A binder to this site on a bacterial DUF1830 domain-containing protein has to cover exposed aliphatic and aromatic side chains while accommodating the arginines and glutamates beside them. Burying the greasy groups is favorable, but burying a charge without a partner is costly.

Target sequence: MSLGCCSYRNDDDRMVILRCFGSDGFYLERVIFPFEVLNFVAPPEAEVEIWSHSIGSPELVATHPIRELVAPEPAELVNSN

Starting nanobody: EVQLVESGGGLVQPGGSLTLSCAASGFTFSIYVMAWYRQAPGKKRELVAGVTKEGNIYYMDSVKGRFTISRDNAKNSVYLQMNSLRAEDTAVYYCAALGLEGGSGPLDYWGQGTLVTVSS

Here is the predicted structure of the unmutated complex.
């Protein structure tokens, strides 16, 4: 499985939940605080869901194929685990 | 069942300090994002501070440098240390737990709130 460096910026003033589904059981779930960037790794065929958090139940507000989120590799991600 | 119980609210003068506590039960605390929200009269509930299970911390701009969030997974508790309090910090403060587990994850959980009043 090949994993690529990816990035997503939460452009809202509320928390969002990122869920990433890939092949071979790859799964990632992270909360992203307002206006912050999440850097992560994912397989190239993965799909990302963005869920809005509010006082009520979270709502799915976007989906992205991972190719739309590809980012330059930071040295730390390449060198680490 | 799931419970989030806030405590530590009260009346305080401007410039004073309070520590809010939130005791959690009924769920696996250590894997949830914990957050403090507040709601002033006539305003929408707003995110004040949060801490992820990985230890990433967020503060809204108006409280940075004055408020400190922390969590103690052994005690199933989250805290908000509030220093240099101002009148605009007056609100009901709510503890919240957020998580989606496995695509059909648990619902958000909220406490009943604790009132903080900052007044001369």
């Amino acid at each position: 499985m090949s994993l690529g460096c990816c990035s997503y910026r939460n452009d809202d003033d509320r928390m969002v939940i990122l869920r990433c589904f890939g092949s071979d059981g790859f799964y990632l779930e992270r909360v992203i605080f307002p206006f912050e960037v999440l850097n992560f790794v994912a397989p190239p065929e993965a799909e990302v869901e963005i869920w809005s958090h509010s006082i009520g139940s979270p709502e799915l507000v976007a989906t992205h194929p991972i190719r739309e989120l590809v980012a330059p590799e930071p040295a730390e991600l390449v060198n680490s685990n | 069942e799931v419970q989030l119980v806030e405590s530590g609210g009260g009346l305080v003068q401007p410039g004073g300090s309070l520590t809010l506590s939130c005791a959690a039960s009924g769920f696996t605390f250590s894997i949830y994002v914990m957050a403090w929200y507040r709601q002033a009269p006539g305003k929408k509930r707003e995110l004040v501070a949060g801490v992820t299970k990985e230890g990433n911390i967020y503060y809204m701009d108006s409280v940075k440098g004055r408020f400190t969030i922390s969590r103690d997974n052994a005690k199933n508790s989250v805290y908000l240390q509030m220093n240099s309090l101002r009148a605009e910090d007056t609100a009901v403060y709510y503890c919240a737990a957020l998580g989606l587990e496995g695509g059909s994850g648990p619902l958000d959980y909220w406490g009943q709130g604790t009132l903080v009043t900052v007044s001369s």

All structures and binding outcomes here come from computation, and none has been measured. Residues are numbered sequentially along each chain, not by an antibody scheme. Each step makes replacements in the current lead, initially the starting nanobody, and they carry forward only if predicted binding improves.

The first step combines Asn56→Ser, Leu98→Tyr and Asp108→Ala. Asn56 is peripheral; in CDR3, Leu98 rests on target Met15, Ile17, Val31 and His53, and Asp108 hydrogen-bonds to that histidine. Relative to the current lead, the predicted result is a roughly equivalent binder. Ala108 and binder Pro106 gain packing on target Pro58, perhaps offsetting the loss of the hydrogen bond and of binder Glu54's salt bridge.

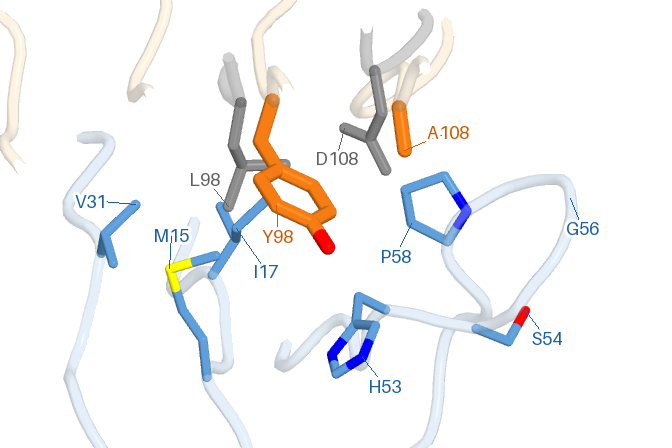
Leu98→Tyr and Asp108→Ala, old side chains gray and new ones orange, with target Met15, His53 and Pro58 in blue. Here and below, any dashes link polar atoms that lie close in one sampled model; the description keeps to bonds found in a majority of the models.

Thr52→Tyr and Leu98→His alter a CDR2 contact with target Phe33 and the leucine lying over target Met15 and Ile17. Predicted binding goes down. No reliable structure emerges, though histidine may be too polar for that patch.

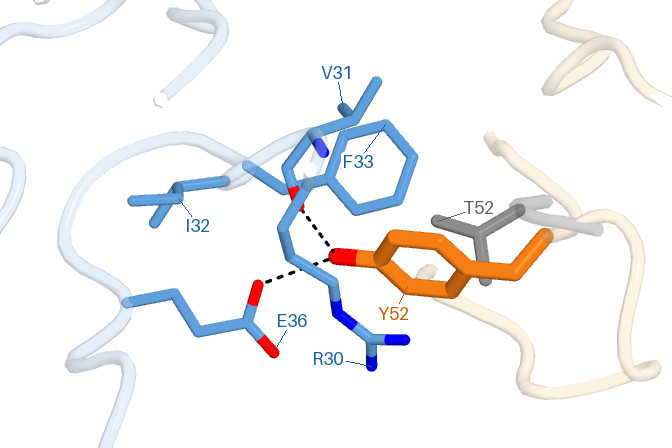
Thr52→Tyr beside target Val31 and Phe33.

Next come Asn56→Gln, Tyr58→Asp and Gly102→Leu. Of the old residues, only Tyr58 in CDR2 makes substantial contact, against target Phe33 and Pro34. Binding-wise, the variant is predicted to be impaired. Its placement is uncertain, but aspartate would be a poor partner for those nonpolar rings.

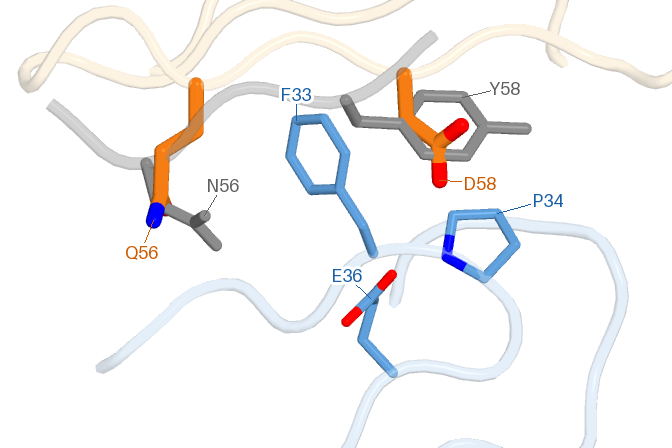
Tyr58→Asp and Asn56→Gln near target Phe33, Pro34 and Glu36.

Thr52→Ser, Leu100→Phe and Gly103→Arg follow. Thr52 touches target Phe33, Leu100 lies on target Ile17, Glu29 and Trp51, and Gly103 grazes target Arg19. Our model suggests that the set enhances recognition, and it becomes the current lead. Phe100 extends its packing to target Arg19, while Arg103 forms a backbone hydrogen bond with that residue and reaches target Phe21. This broader CDR3 contact plausibly outweighs the lighter touch of Ser52.

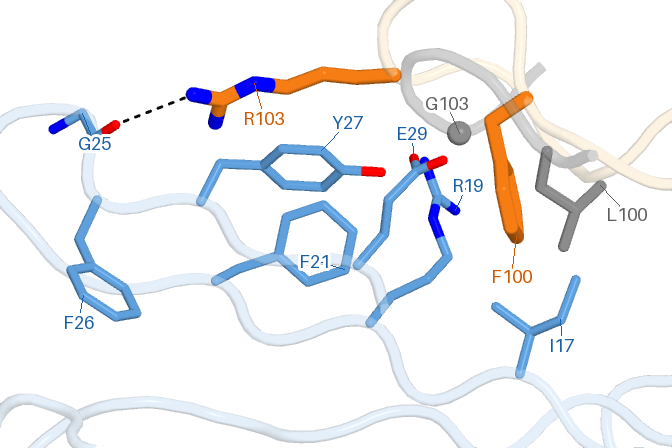
Leu100→Phe and Gly103→Arg with target Ile17, Arg19 and Phe21.

Leu98→Thr and Phe100→Met change two residues that share target Ile17. With both in place, the nanobody is expected to bind more loosely. Thr98 hydrogen-bonds to target His53 but loses target Pro58, and Met100 misses target Trp51. Added hydrogen bonding apparently does not repay the lost packing.

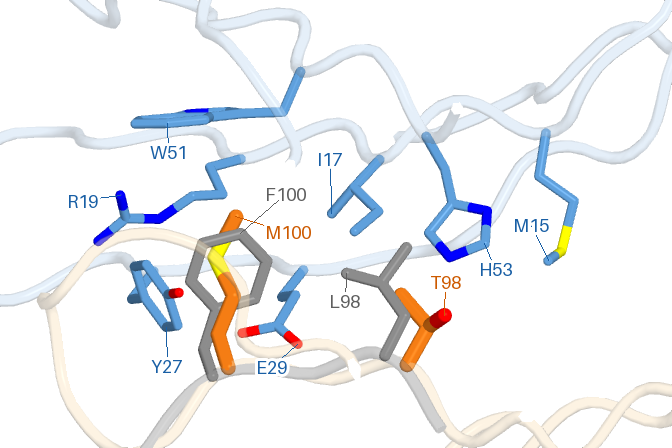
Phe100→Met and Leu98→Thr with target Ile17, Trp51 and His53.

Ala35→Arg and Val51→Phe enlarge residues that skim target Met15 and Phe33, respectively, while Phe100→Tyr adds a hydroxyl to the ring on target Ile17. Put simply, the modelled binder sticks far less tightly. No dependable pose explains this, although the bulkier residues at 35 and 51 may disturb the nanobody's own packing.

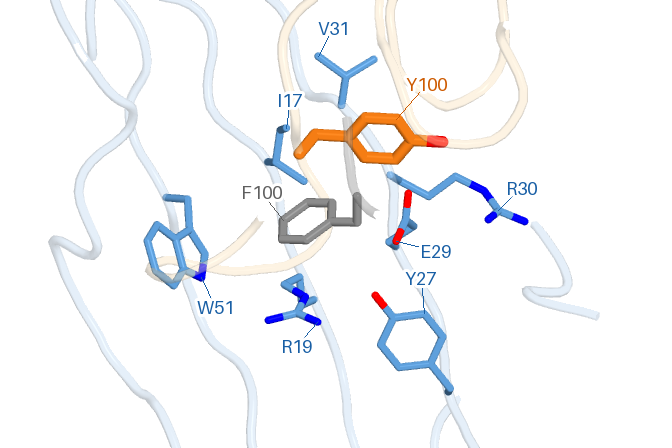
Phe100→Tyr, laid onto the earlier design's pose, near target Ile17 and Glu29.

Val33→Ala trims a CDR1 contact with target Met15, Val31 and Phe33. It comes with Ser104→Gly and Asp108→Leu, at residues hydrogen-bonded to target Arg19 and His53, respectively. Compared with the current lead, this makes an about equivalent binder in the model, so the lead stays. Gly104 keeps the backbone bond, which needs no side chain, and Leu108 lies on target His53 and Pro58, perhaps compensating for thinner packing elsewhere.

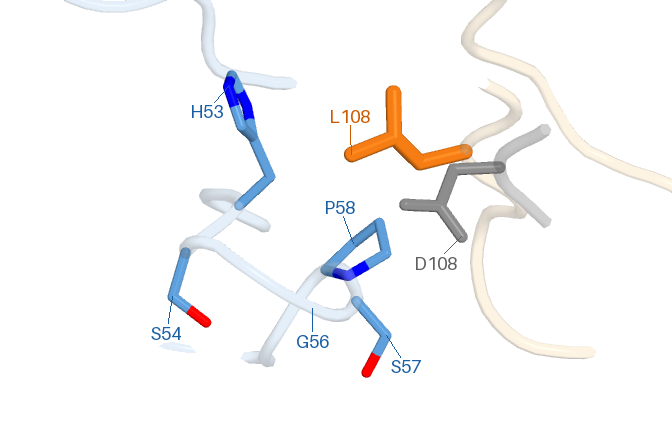
Asp108→Leu beside target His53 and Pro58.

Asn56→Ser, at the rim, now joins Phe100→Leu and Pro106→Asn, both at contacts with target Trp51. Computed binding drops. Leu100 retains the phenylalanine's partners, but Asn106 loses the tryptophan, suggesting that proline's rigid, nonpolar ring is useful there.

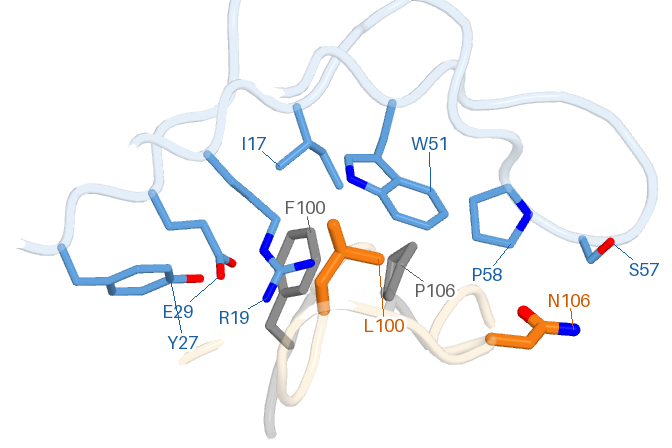
Phe100→Leu and Pro106→Asn with target Trp51 and Pro58.

Tyr58→Phe, Phe100→Ile and Ser104→Asn involve residues touching target Phe33, Trp51 and Arg19, respectively. In terms of predicted binding, the variant is impaired. Phe58 packs as tyrosine did, but Ile100 falls short of target Trp51 and Asn104 loses the backbone bond to target Arg19. Together these losses may loosen CDR3.

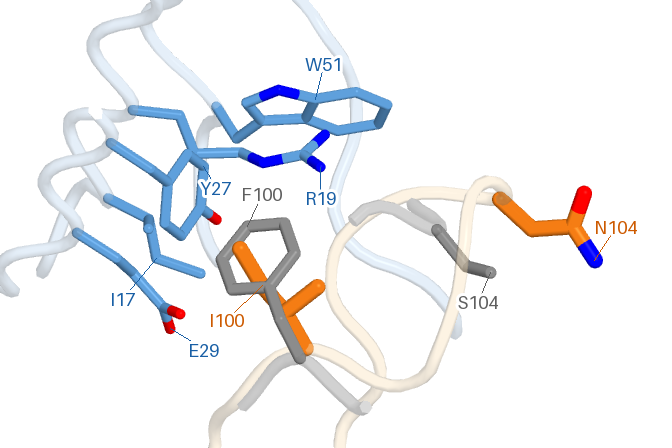
Phe100→Ile and Ser104→Asn with target Arg19 and Trp51.

Tyr58→Val, Arg103→Asn and Asp108→Tyr span the interface, at contacts with target Phe33, Arg19 and His53, respectively. The model suggests that they greatly hinder recognition. It settles on no clear arrangement, and losing the ring at 58 is only one possible cause.

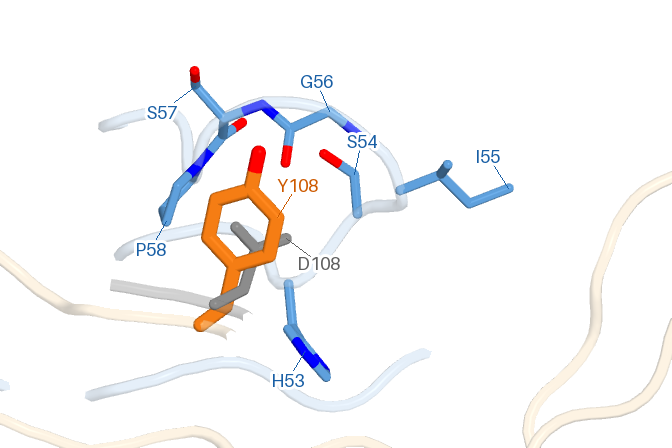
Asp108→Tyr near target His53, Ile55 and Pro58.

Val33→Pro and Tyr58→Lys change two partners of target Phe33, and Ser104→Ile a partner of target Arg19. Carrying these, the nanobody is predicted to bind far more loosely. The new contacts are unresolved, but proline could distort CDR1, and lysine brings charge to a greasy surface.

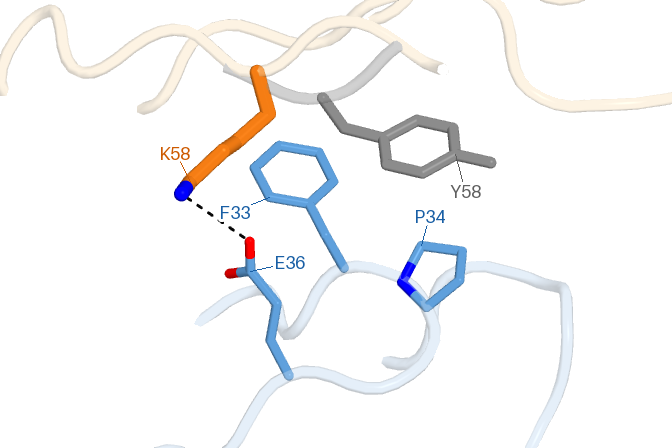
Tyr58→Lys beside target Phe33 and Pro34.

Ser52→Met alters a glancing contact with target Val31 and Phe33, while Phe100→Arg and Arg103→Val alter two residues engaging target Arg19. In short, the variant is expected to stick much less tightly. Its geometry is unreliable, though repulsion between Arg100 and target Arg19 is plausible.

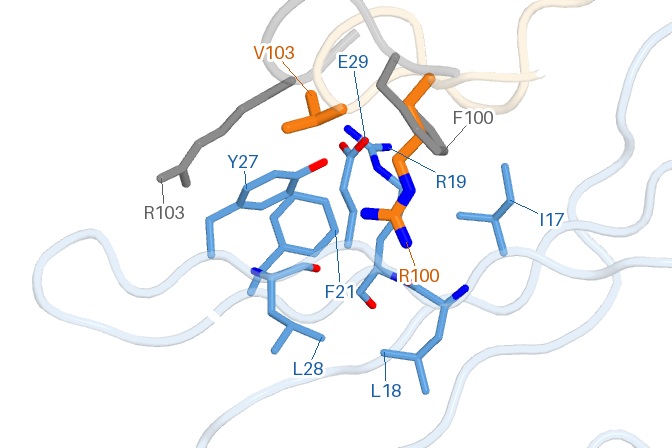
Phe100→Arg and Arg103→Val, laid onto the earlier design's pose, near target Arg19 and Phe21.

Phe100→Ile returns, paired with Gly105→Asp. The phenylalanine covers target Ile17, Arg19, Glu29 and Trp51, whereas the glycine only brushes that arginine. Relative to the current lead, the pair makes a better predicted binder, and both are kept. Ile100 again gives up target Trp51, but Asp105 now lies against it and forms a salt bridge with target Arg19. That may explain why isoleucine fares differently in this company.

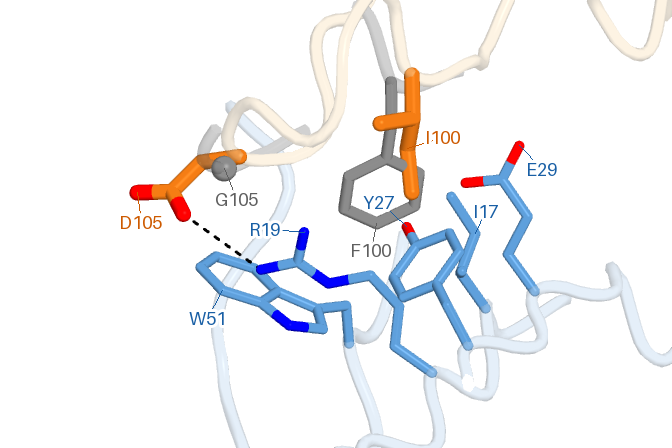
Phe100→Ile and Gly105→Asp with target Ile17, Arg19 and Trp51.

The next step brings Val33→Ile, Lys53→Asp and Ile57→Val. Val33 sits against target Met15, Val31 and Phe33, Lys53 pairs with target Glu29, and Ile57 is marginal. Predicted binding falls sharply. There is no trustworthy pose, but reversing the charge at 53 would turn attraction into repulsion.

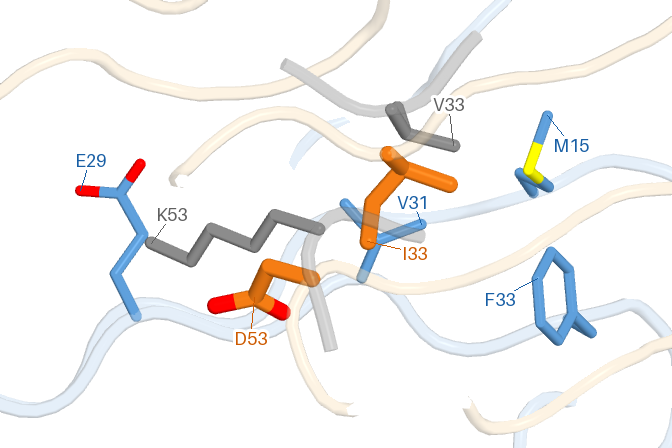
Val33→Ile and Lys53→Asp with target Glu29, Val31 and Phe33.

Glu54→Gln and Asp105→Glu modify the salt bridges to target Arg30 and Arg19, respectively, alongside Ile57→His at the edge. As for binding, the modelled variant is severely impaired. Neither Gln54 nor Glu105 holds a lasting contact, and binder Lys53 loses its bridge too. Even conservative replacements can evidently undo ion pairs, which depend on both charge and reach.

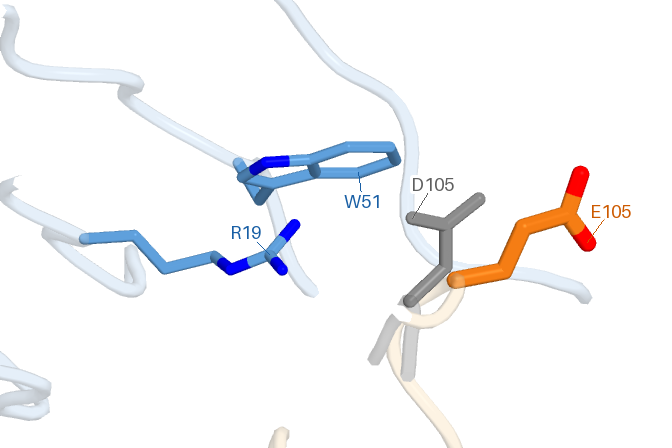
Asp105→Glu beside target Arg19 and Trp51.

Tyr58→Met and Ile100→Glu replace the ring on target Phe33 and Pro34 and the side chain over target Ile17, Arg19 and Glu29. Our model indicates that the pair strongly hinders recognition. The complex is poorly defined, but Glu100 would put an acid beside target Glu29 and a charge over target Ile17.

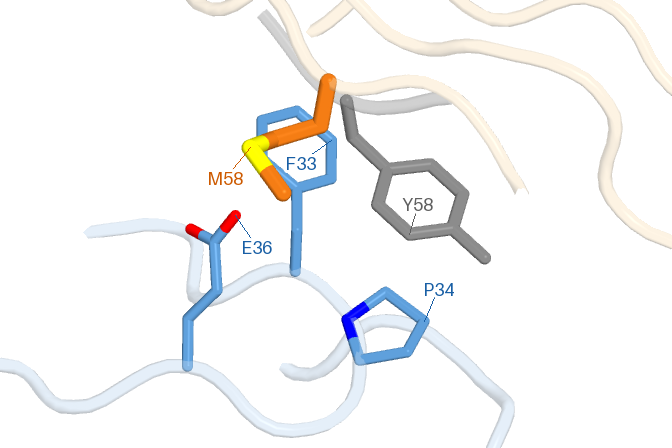
Tyr58→Met, laid onto the earlier design's pose, near target Phe33 and Pro34.

Val33→Lys and Pro106→Arg act on the valine against target Met15, Val31 and Phe33 and the proline against target Ile17, Trp51 and Pro58. Once both are present, the nanobody is expected to bind much more loosely. No convincing pose results; long, charged side chains probably fit these nonpolar spots badly.

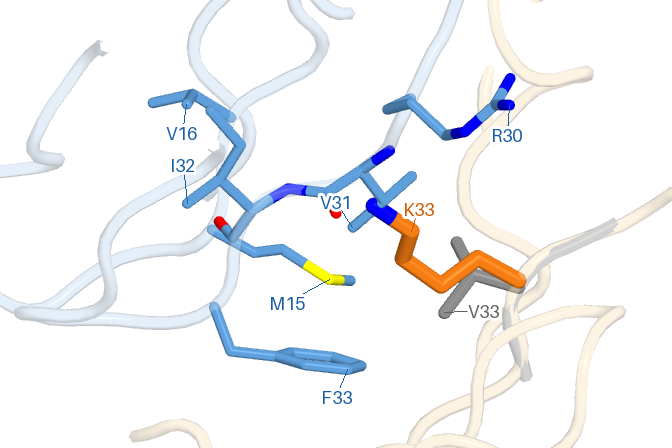
Val33→Lys among target Met15, Val31 and Phe33.

Leu98→Phe, Leu107→Gln and Asp108→Ala all lie near target Pro58. Leu98 also touches target Met15, Ile17 and His53, Leu107 makes little contact, and Asp108 hydrogen-bonds to the histidine. Simply put, the binder is predicted to stick more tightly, and it becomes the current lead. Phe98 keeps the leucine's partners and adds target Val16, while binder Trp110 gains a hydrogen bond to the backbone of target Ile55. These gains may outweigh the bond that Ala108 cannot make.

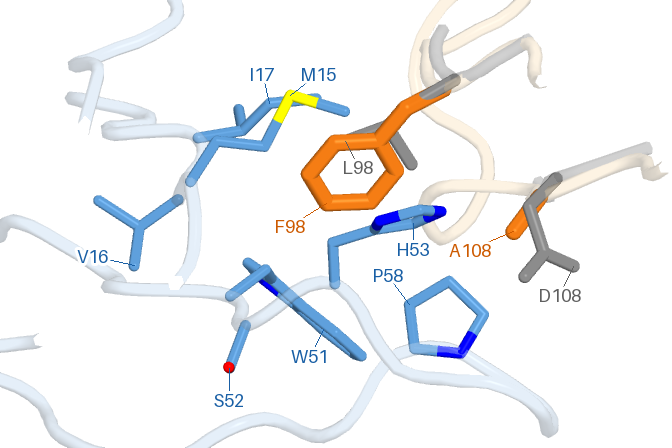
Leu98→Phe and Asp108→Ala with target Val16, His53 and Pro58.

Gly50→Trp, Gln107→Leu and Ala108→Gln follow. Gly50 scarcely meets target Phe33, while Gln107 grazes target Pro58 and Ala108 rests on it. Against the current lead, the set makes a far poorer predicted binder. Its contacts cannot be assigned, though tryptophan may not fit in a glycine's space.

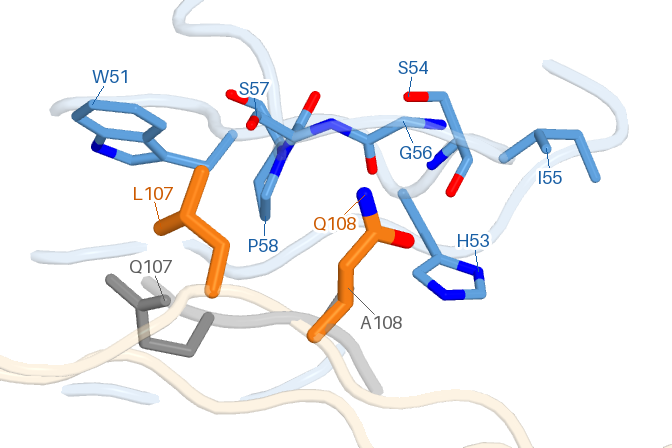
Ala108→Gln and Gln107→Leu, laid onto the earlier design's pose, near target His53 and Pro58.

The best design overall, predicted to bind far better than the start, carries Thr52→Ser, Leu98→Phe, Leu100→Ile, Gly103→Arg, Gly105→Asp, Leu107→Gln and Asp108→Ala.

Its sequence: EVQLVESGGGLVQPGGSLTLSCAASGFTFSIYVMAWYRQAPGKKRELVAGVSKEGNIYYMDSVKGRFTISRDNAKNSVYLQMNSLRAEDTAVYYCAAFGIEGRSDPQAYWGQGTLVTVSS

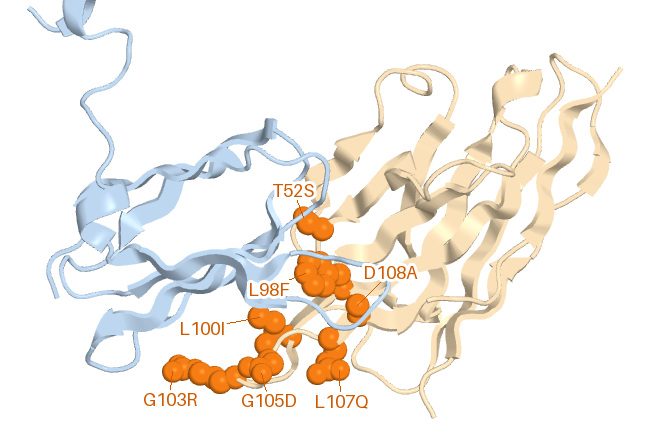
The whole final complex, with the target pale blue, the binder pale orange and side chains that differ from the start as orange spheres.

The predictions favor a nonpolar center with matched charges around it. On the binder, that means compact Val33 and an aromatic residue at 58 around target Phe33, phenylalanine at 98 across target Met15 to Ile17, a hydrophobic residue at 100, and Pro106 on target Trp51 and Pro58. Framework Tyr37, Arg45 and Trp110, never varied here, hold the target loop bearing His53 and Ile55, and position 108 can do without its acid. Binder Lys53, Glu54 and Asp105 pair with target Glu29, Arg30 and Arg19, respectively, and binder residues 103 and 104 add backbone hydrogen bonds with that last arginine.

The predictions disfavor charge at binder positions 33, 58, 100 and 106, bulk at 35 and 50, and changes to the charge or length of the salt-bridging residues. Because every step bundles several replacements, each of these preferences remains an inference from combinations.